Interviewer: The target is a bacterial carrier domain-containing protein: MPDSTKLEHRIAALFSDKLNVQVPSLETDLIETGLVDSLTFVEFLAHLEQDFAIHVSLEDLEIDHFRTITSIAAFVATKSHNGIRASARK

The starting binder is an antibody Fv, numbered sequentially along each chain: VH: EVQLVESGGGLVQPGGSLRLSCAASGFTLSNDEIHWVRQAPGKGLEWVARIYPRGGRTRYADSVKGRFTISADTSKNTAYLQMNSLRAEDTAVYYCAKRNALKLLPHFDVWGQGTLVTVSS VL: DIQMTQSPSSLSASVGDRVTITCRASQDFSGVGTIPVAWYQQKPGKAPKLLIYWTTKLESGVPSRFSGSGSGTDFTLTISSLQPEDFATYYCQQNNPYTVTFGQGTKVEIK

Structure prediction before any mutation:
């Protein structure tokens, strides 16, 4: 697996810098705490695809992929390793 | 088994107030978003308001902002829509609806049967 | 706000016909590309019923003759072989960060 600690810190920065959300720890449950609801989730996905140059398909949208920063980093590592991405412009 | 039941509709004068209730059963209200969607007679669906599962965060359609308040009482597993300064154009069947958290977006898989609100002189 | 425009507003069809209903958003919602849409069926005096979520996913218990497609601002609901129980009004629904928007509806009537 790619260096997940580096990805985890980048994802934490995404929450703080783009979404103005401070996540207390890498294992914080983003769904149960309400830090990610339907409104925040849509904006998060847009930034995730853009900042990490990946494509999130409908088949990827499972709650376990997005429950914690650690889970999100593992998901991003899998998508980046496969080399499948949408164009950043379109 | 998973159900939403609206109540509190009725006839009210313009400028009056009414409080609608949405009683949930078969699931825990604190885990899901609740929305109100209305339908004027012979018209389409119009989203009205939402309350998020945590933090009591709310959003409203522009047509009702400042007049309607959505709230929830998790101890009673019930959401509410307080409607003030009612107008004739608020006449509609009011549905409550929930999203499934596992679908993440507000694609409403459970709807109540609706309660009629009539605003007329 | 994102406006959703359905086409046609009504149609007449026979049992067995292939029916196509379209929905267009007034603007692209986000940098995610396509924001998923939902499709609902509503019969007179009844609450809406979810048919399709996430643009293409069939809700449990919905017959496979219903399908959804689309991306960007253009979305389609297709009924491959219309059945007597399918005469109803159909709504598309899209979400933006702050509000939920429905199309104005498409009434499917028996010819």
């Amino acid at each position: 697996m790619p260096d997940s600690t580096k990805l985890e810190h980048r994802i934490a920065a995404l929450f703080s810098d783009k979404l103005n959300v401070q996540v207390p720890s890498l294992e914080t449950d983003l769904i149960e705490t309400g830090l990610v609801d339907s409104l925040t989730f849509v904006e998060f996905l847009a930034h995730l695809e853009q900042d990490f140059a990946i494509h999130v398909s409908l088949e990827d949208l499972e709650i376990d992929h997005f429950r914690t920063i650690t889970s999100i980093a593992a998901f991003v590592a899998t998508k980046s390793h496969n080399g499948i991405r949408a164009s950043a412009r379109k | 088994e998973v159900q939403l039941v609206e109540s509190g509709g009725g006839l009210v004068q313009p400028g009056g107030s009414l409080r609608l209730s949405c009683a949930a059963s078969g699931f825990t209200l604190s885990n899901d978003e609740i929305h109100w969607v209305r339908q004027a007679p012979g018209k389409g669906l119009e989203w009205v308001a939402r309350i998020y599962p945590r933090g009591g965060r709310t959003r409203y359609a522009d047509s009702v902002k400042g007049r309607f308040t959505i709230s929830a009482d998790t101890s009673k597993n019930t959401a509410y829509l307080q409607m003030n300064s009612l107008r004739a154009e608020d006449t509609a069947v009011y549905y409550c609806a929930k999203r499934n958290a596992l679908k993440l977006l507000p694609h409403f898989d459970v709807w109540g049967q609706g309660t009629l609100v009539t605003v007329s002189s | 706000d994102i406006q959703m425009t359905q086409s046609p507003s009504s149609l007449s069809a026979s049992v067995g016909d292939r029916v196509t209903i379209t929905c267009r958003a007034s603007q692209d919602f986000s940098g995610v590309g396509t924001i998923p849409v939902a499709w609902y069926q509503q019969k007179p005096g009844k609450a809406p019923k979810l048919l399709i979520y996430w643009t293409t996913k069939l809700e449990s218990g919905v017959p496979s003759r219903f399908s959804g497609s689309g991306s960007g601002t253009d979305f389609t609901l297709t009924i491959s072989s219309l059945q007597p129980e399918d005469f109803a009004t159909y709504y598309c629904q899209q979400n933006n960060p702050y509000t939920v928007t429905f199309g104005q509806g498409t009434k499917v009537e028996i010819k």

What does the site look like?

Designer: It is mostly helical, with hydrophobic residues such as I31, L39, F41, V42 and I63, acidic ones such as E32 and E43, and a loop carrying G34, D37 and S38. Every structure and effect I describe is computed, not measured.

Interviewer: Does the first edit, VH R57→I, reduce binding?

Designer: Yes, it is predicted to. This CDR-H2 arginine hydrogen-bonds to the target's G34 backbone and forms a salt bridge with D37. Isoleucine can do neither, and the variant has no reliable pose.

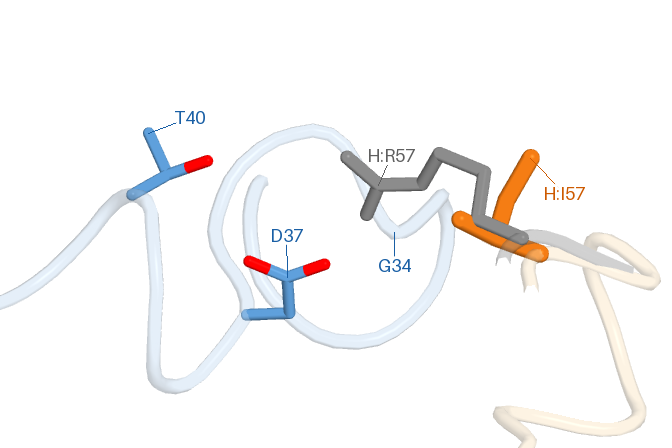
VH R57→I, laid onto the earlier pose, near target G34, D37 and T40, with the old side chain gray, the new one orange and target residues blue. Throughout, dashed lines are the polar contacts of just the one model drawn; the text goes by what most predictions agree on, which may be fewer bonds.

Interviewer: Does the VL P36→S variant hold on as well as before?

Designer: No, it is expected to hold less well. This CDR-L1 proline has no steady target contact, yet the serine variant cannot be placed confidently. Perhaps proline's rigidity shapes the loop.

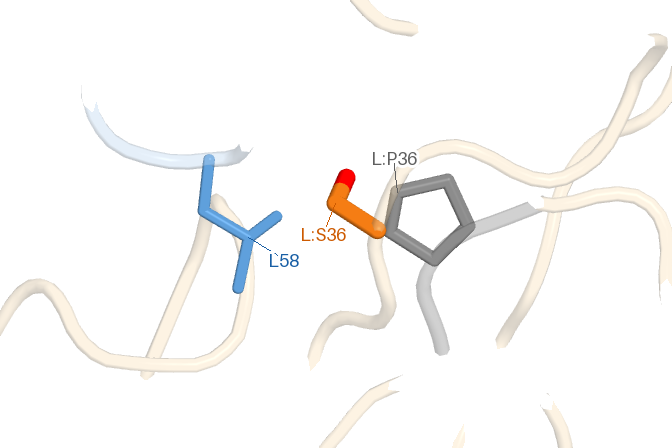
VL P36→S with target L58.

Interviewer: Does VH E33→Q leave binding intact?

Designer: No, it impairs predicted binding. The CDR-H1 glutamate hydrogen-bonds to both the backbone and side chain of target S38. With glutamine, no convincing pose emerges, which suggests that a charged acceptor matters here.

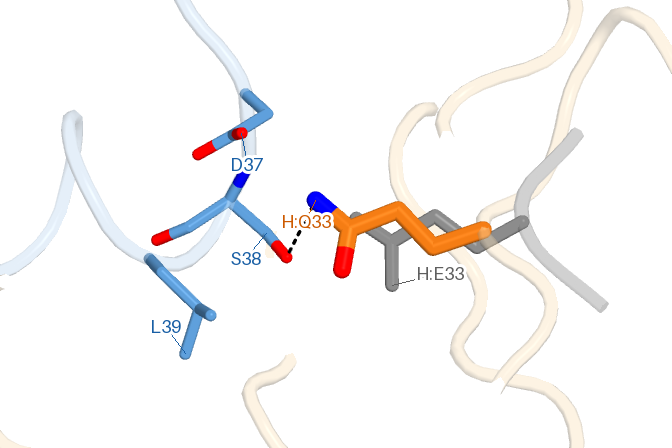
VH E33→Q with target D37, S38 and L39.

Interviewer: What happens to binding with VH Y52→F?

Designer: It is predicted to rise. The CDR-H2 tyrosine only grazes target D37, whereas phenylalanine packs against G34 and D37. Losing the hydroxyl may let the ring settle closer. VL P36, W54 and P97 also pick up target L61, E62 and V42, respectively. The edit is kept.

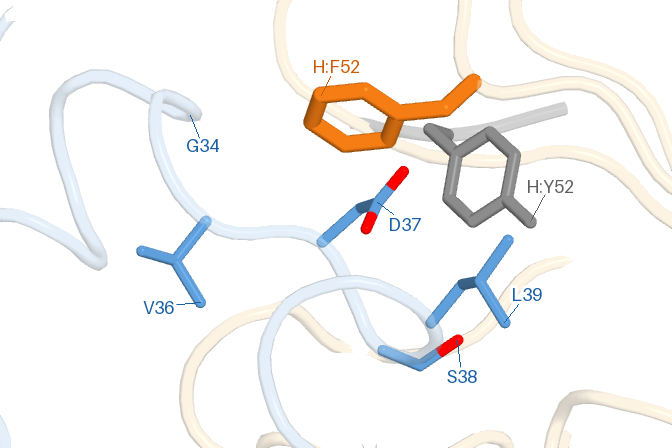
VH Y52→F with target G34, V36, D37, S38 and L39.

Interviewer: Would adding VH A101→I be a step backward?

Designer: No, the predictions make it a step forward. In CDR-H3, alanine scarcely reaches target I31, while isoleucine packs against it, plausibly filling a hydrophobic gap. VL F29 gains packing on target V42, E43 and A46, though VH R54 leaves G34. The best design so far now carries both edits.

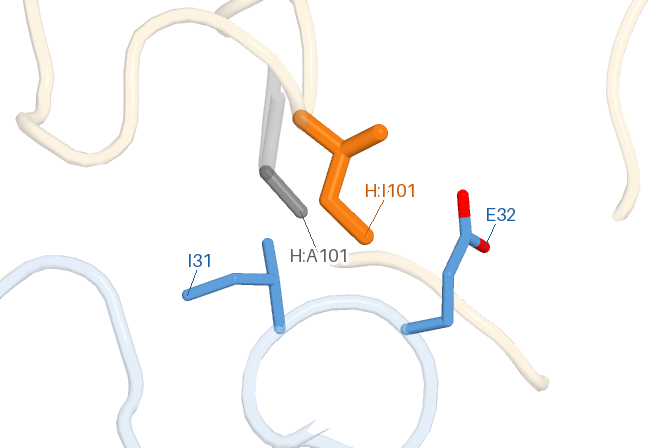
VH A101→I with target I31 and E32.

Interviewer: Does VH R57→T reduce binding?

Designer: Yes, computed binding falls. Threonine hydrogen-bonds to target D37, but gives up arginine's salt bridge and packing there, along with the bond to the G34 backbone. A short, neutral side chain seems a poor substitute.

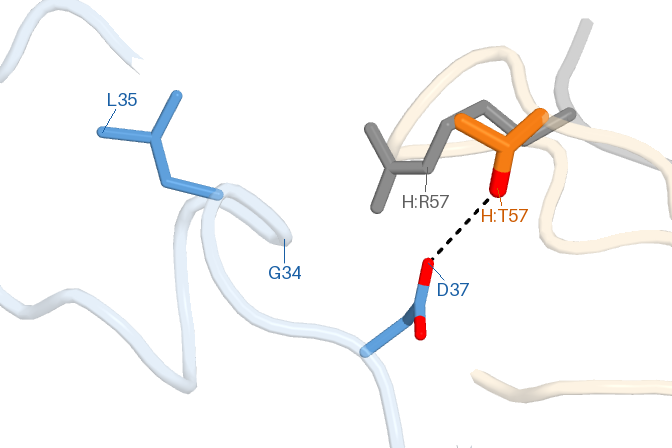
VH R57→T with target G34, L35 and D37.

Interviewer: Does the VH L102→E variant hold on as well?

Designer: Yes, and it is predicted to hold even better. Leucine and glutamate both pack on target I63 from CDR-H3, and VL W54 loses target E62, so the contacts don't explain the gain. This edit joins the best design so far.

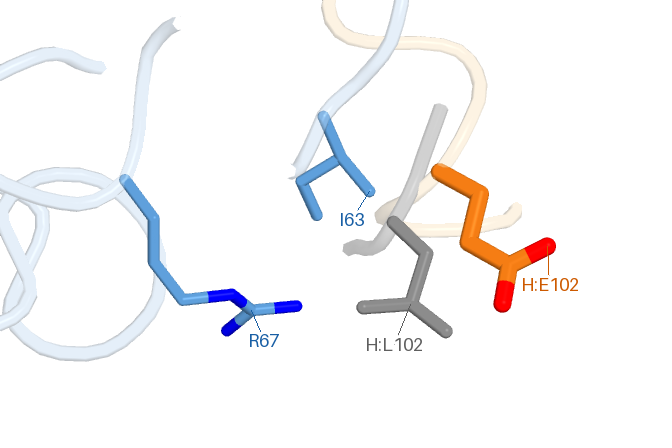
VH L102→E with target I63 and R67.

Interviewer: Does VH R99→I leave binding intact?

Designer: No, modelled binding is badly impaired. Either residue only brushes target S38. VH R54 gains target E32 and VL V32 loses L45, but that hardly accounts for so large a drop. The arginine may support CDR-H3 from within.

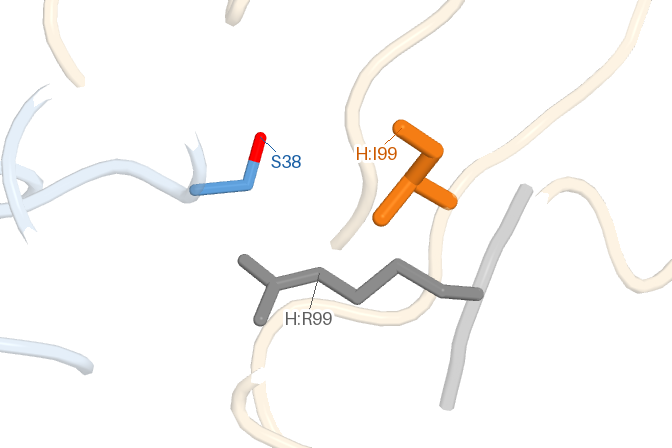
VH R99→I with target S38.

Interviewer: What happens with VL N95→A?

Designer: Predicted binding goes down. The CDR-L3 asparagine packs on target L39, while alanine makes only glancing contact with L39 and V42, probably because it is too short. VL V32 also loses target L45.

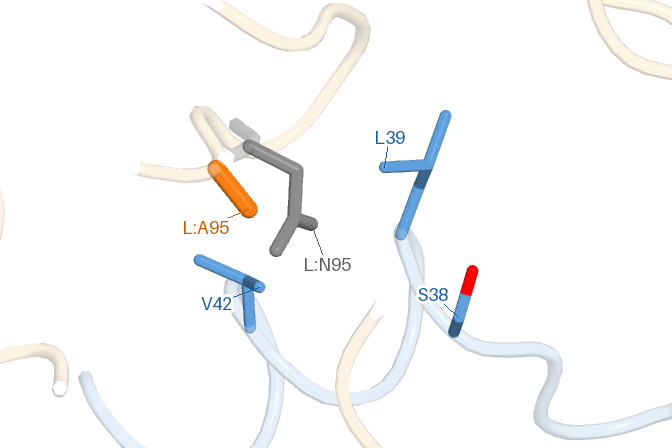
VL N95→A with target S38, L39 and V42.

Interviewer: Would VH R57→T be a step backward now that VH E102 is in place?

Designer: Yes, a large one in the predictions. Here arginine's contact is the hydrogen bond to the target's G34 backbone, and threonine loses it, just skimming D37. A new salt bridge from VH R54 to target E32 doesn't compensate. Arginine's long reach to that backbone may be what both isoleucine and threonine lack.

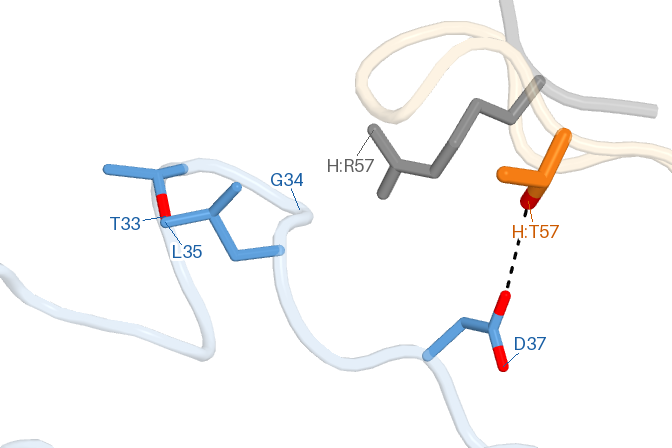
VH R57→T with target T33, G34, L35 and D37.

Interviewer: Does the reversal VH F52→Y reduce binding?

Designer: Yes, sharply, according to the predictions. Tyrosine adds a hydrogen bond to the target's I31 backbone and keeps G34, but drops phenylalanine's packing on T33. VH E102, VH L105 and VL V32 lose target I63, F41 and L45, respectively. The hydroxyl's bond may come at the expense of the wider fit.

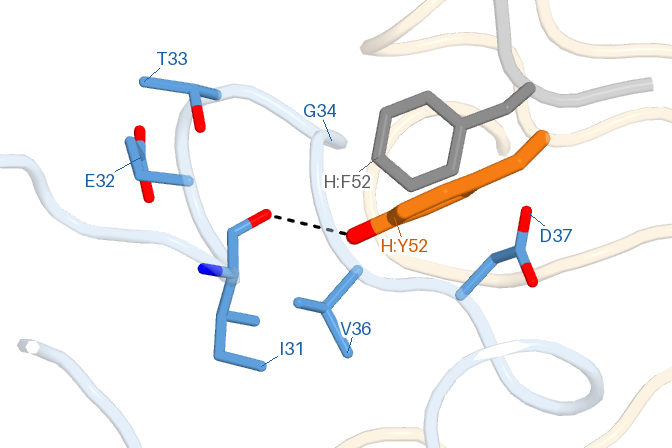
VH F52→Y with target I31, E32, T33, G34, V36 and D37.

Interviewer: Does the VH E102→R variant hold on as well?

Designer: No, its predicted hold is weaker. Arginine still packs on target I63 and even adds a salt bridge to E32, while VL T34 gains target L58 and VL P97 loses E43. Glutamate outperforms both leucine and arginine, so negative charge may suit this spot, though no contact shows why.

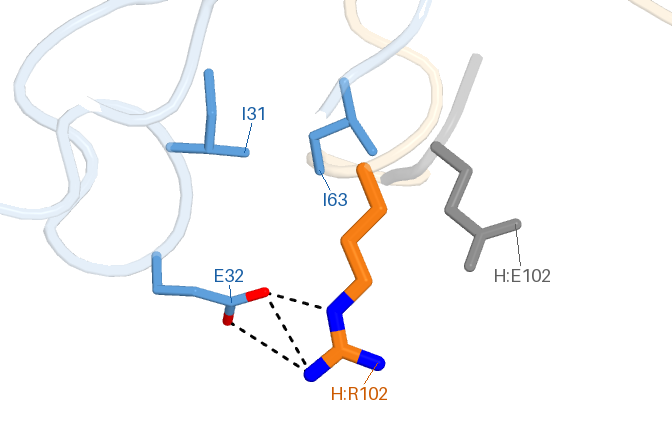
VH E102→R with target I31, E32 and I63.

Interviewer: Does VH H35→T leave binding intact?

Designer: No, it is expected to impair it. The CDR-H1 histidine lightly touches target S38, and threonine makes no lasting contact. The pose shifts: new contacts form, but VH R50 loses its salt bridge to target D37, VH F52 loses G34 and VH R59 loses L39. Histidine may help position these neighbours.

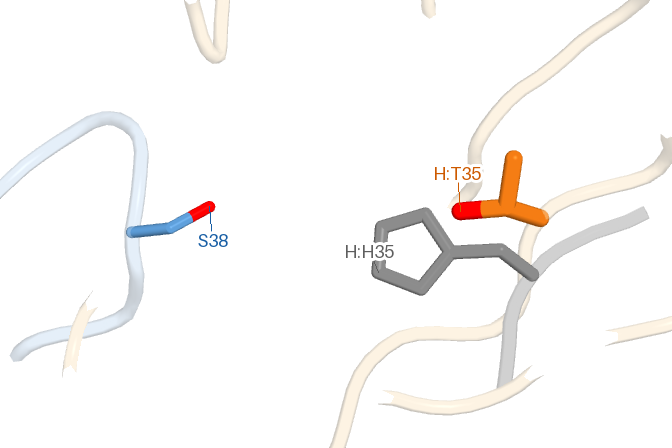
VH H35→T with target S38.

Interviewer: What happens with VL G31→R?

Designer: Predicted binding drops steeply. This CDR-L1 glycine lies just within reach of target A46, E49 and Q50. Arginine only grazes A46, with no salt bridge to E49. Despite gains elsewhere, VL V32 loses target L45, and VH L105 and P106 lose F41 and S38. The loop may need glycine's small size or flexibility.

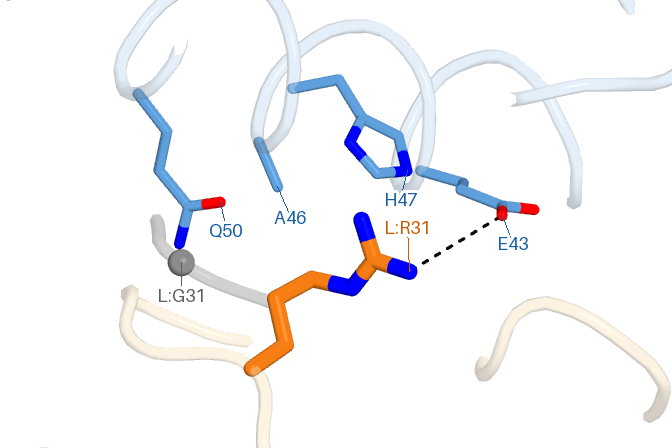
VL G31→R, with the old binder laid onto the new pose, near target E43, A46, H47 and Q50.

Interviewer: Would VH L105→N be a step backward?

Designer: Yes, modelled binding worsens greatly. Leucine in CDR-H3 packs on target F41, while asparagine finds no stable contact. A polar amide is probably a poor partner for that aromatic ring. Packing on target I63, L45 and L58 is also lost, and the contacts gained don't make up for it.

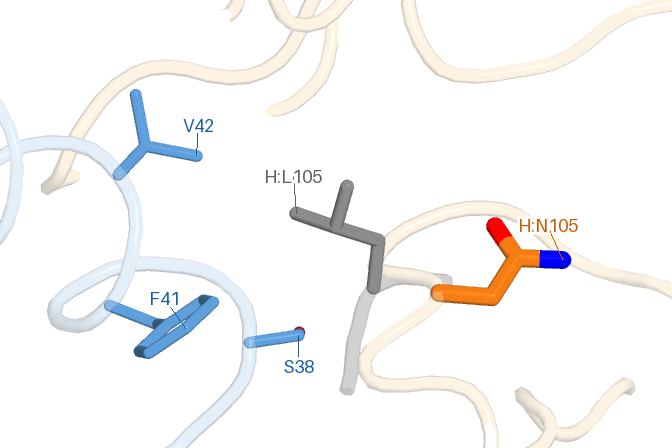
VH L105→N with target S38, F41 and V42.

Interviewer: Does VH L104→F reduce binding?

Designer: Yes, the predicted loss is large. This CDR-H3 leucine sits against target I31, F41 and I63. Phenylalanine keeps them all and adds V36, so the contacts don't explain the result. The bigger, rigid ring might strain a pocket that leucine already fills.

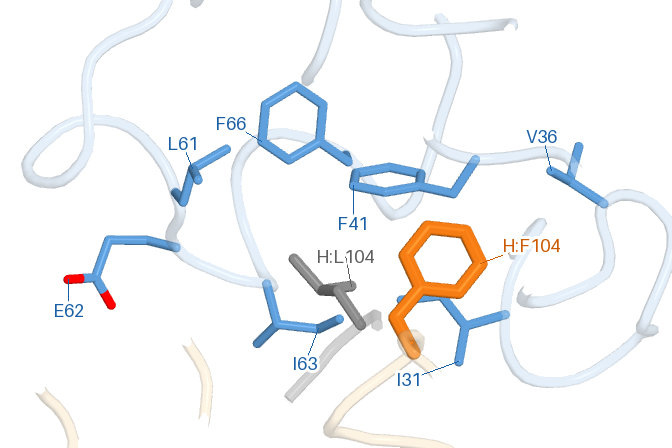
VH L104→F with target I31, V36, F41, L61, E62, I63 and F66.

Interviewer: Does the VL P97→E variant hold on as well?

Designer: No, it is predicted to hold far less well. The CDR-L3 proline packs on target V42 and E43. Glutamate loses V42 and puts its negative charge beside E43, where repulsion is likely. The pose moves, and VH E102, L105 and P106 lose target I63, F41 and S38.

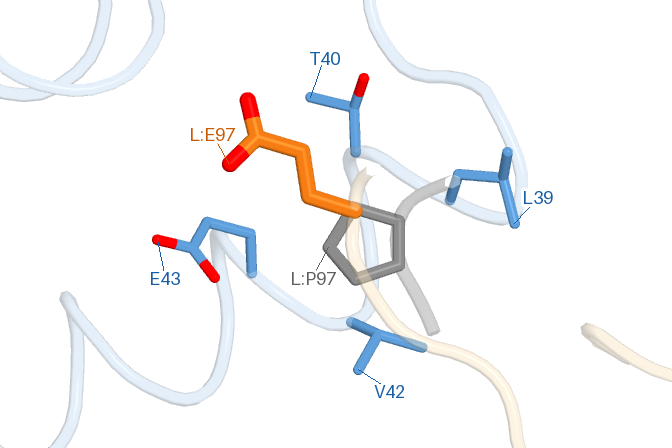
VL P97→E with target L39, T40, V42 and E43.

Interviewer: Does VH I101→V leave binding intact?

Designer: No, computed binding suffers heavily. Isoleucine packs on target I31 and E32, whereas valine, just one carbon smaller, only skims I31 and I63. Neighbouring VH E102 loses target I63 too. As with alanine, the side chain seems too short.

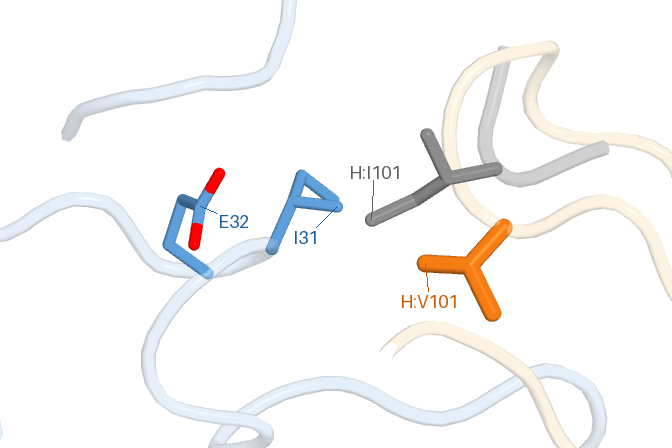
VH I101→V with target I31 and E32.

Interviewer: Which design comes out best overall?

Designer: The one carrying VH Y52→F + A101→I + L102→E. It is predicted to bind far better than the start, with moderate confidence in the modelled interface. Its sequence is: VH: EVQLVESGGGLVQPGGSLRLSCAASGFTLSNDEIHWVRQAPGKGLEWVARIFPRGGRTRYADSVKGRFTISADTSKNTAYLQMNSLRAEDTAVYYCAKRNIEKLLPHFDVWGQGTLVTVSS VL: DIQMTQSPSSLSASVGDRVTITCRASQDFSGVGTIPVAWYQQKPGKAPKLLIYWTTKLESGVPSRFSGSGSGTDFTLTISSLQPEDFATYYCQQNNPYTVTFGQGTKVEIK

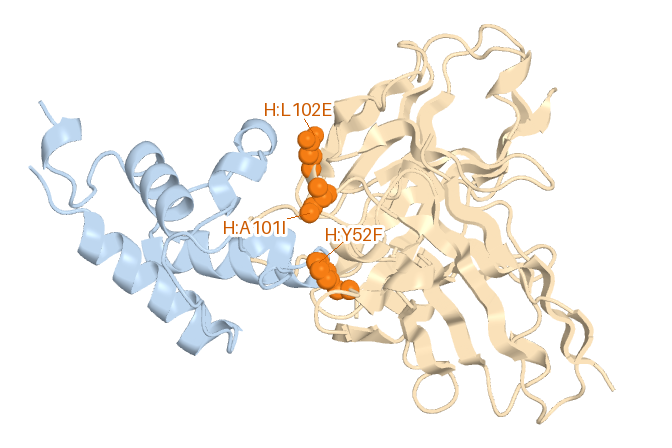
The final complex, with the target pale blue, the binder pale orange and side chains that differ from the start as orange spheres.

Interviewer: So what does this target want from a binder?

Designer: The predictions favor closely fitted aliphatic side chains on the target's I31, F41 and I63 patch: isoleucine at VH 101 and leucines at VH 104 and 105, with glutamate alongside at VH 102. Around the target's G34 to S38 loop, they favor phenylalanine at VH 52, a long hydrogen-bond donor in VH R57 and a charged acceptor in VH E33. VL N95 and P97 cover target L39, V42 and E43.

They disfavor an acid facing target E43, extra bulk at VH 104 or VL 31, a shorter side chain at VH 101 and an amide at VH 105. They also favor keeping VH H35, VH R99 and VL P36, which appear to matter beyond their direct contacts. Here, an added hydrogen bond or salt bridge is no guarantee of better predicted binding, especially when packing elsewhere is lost.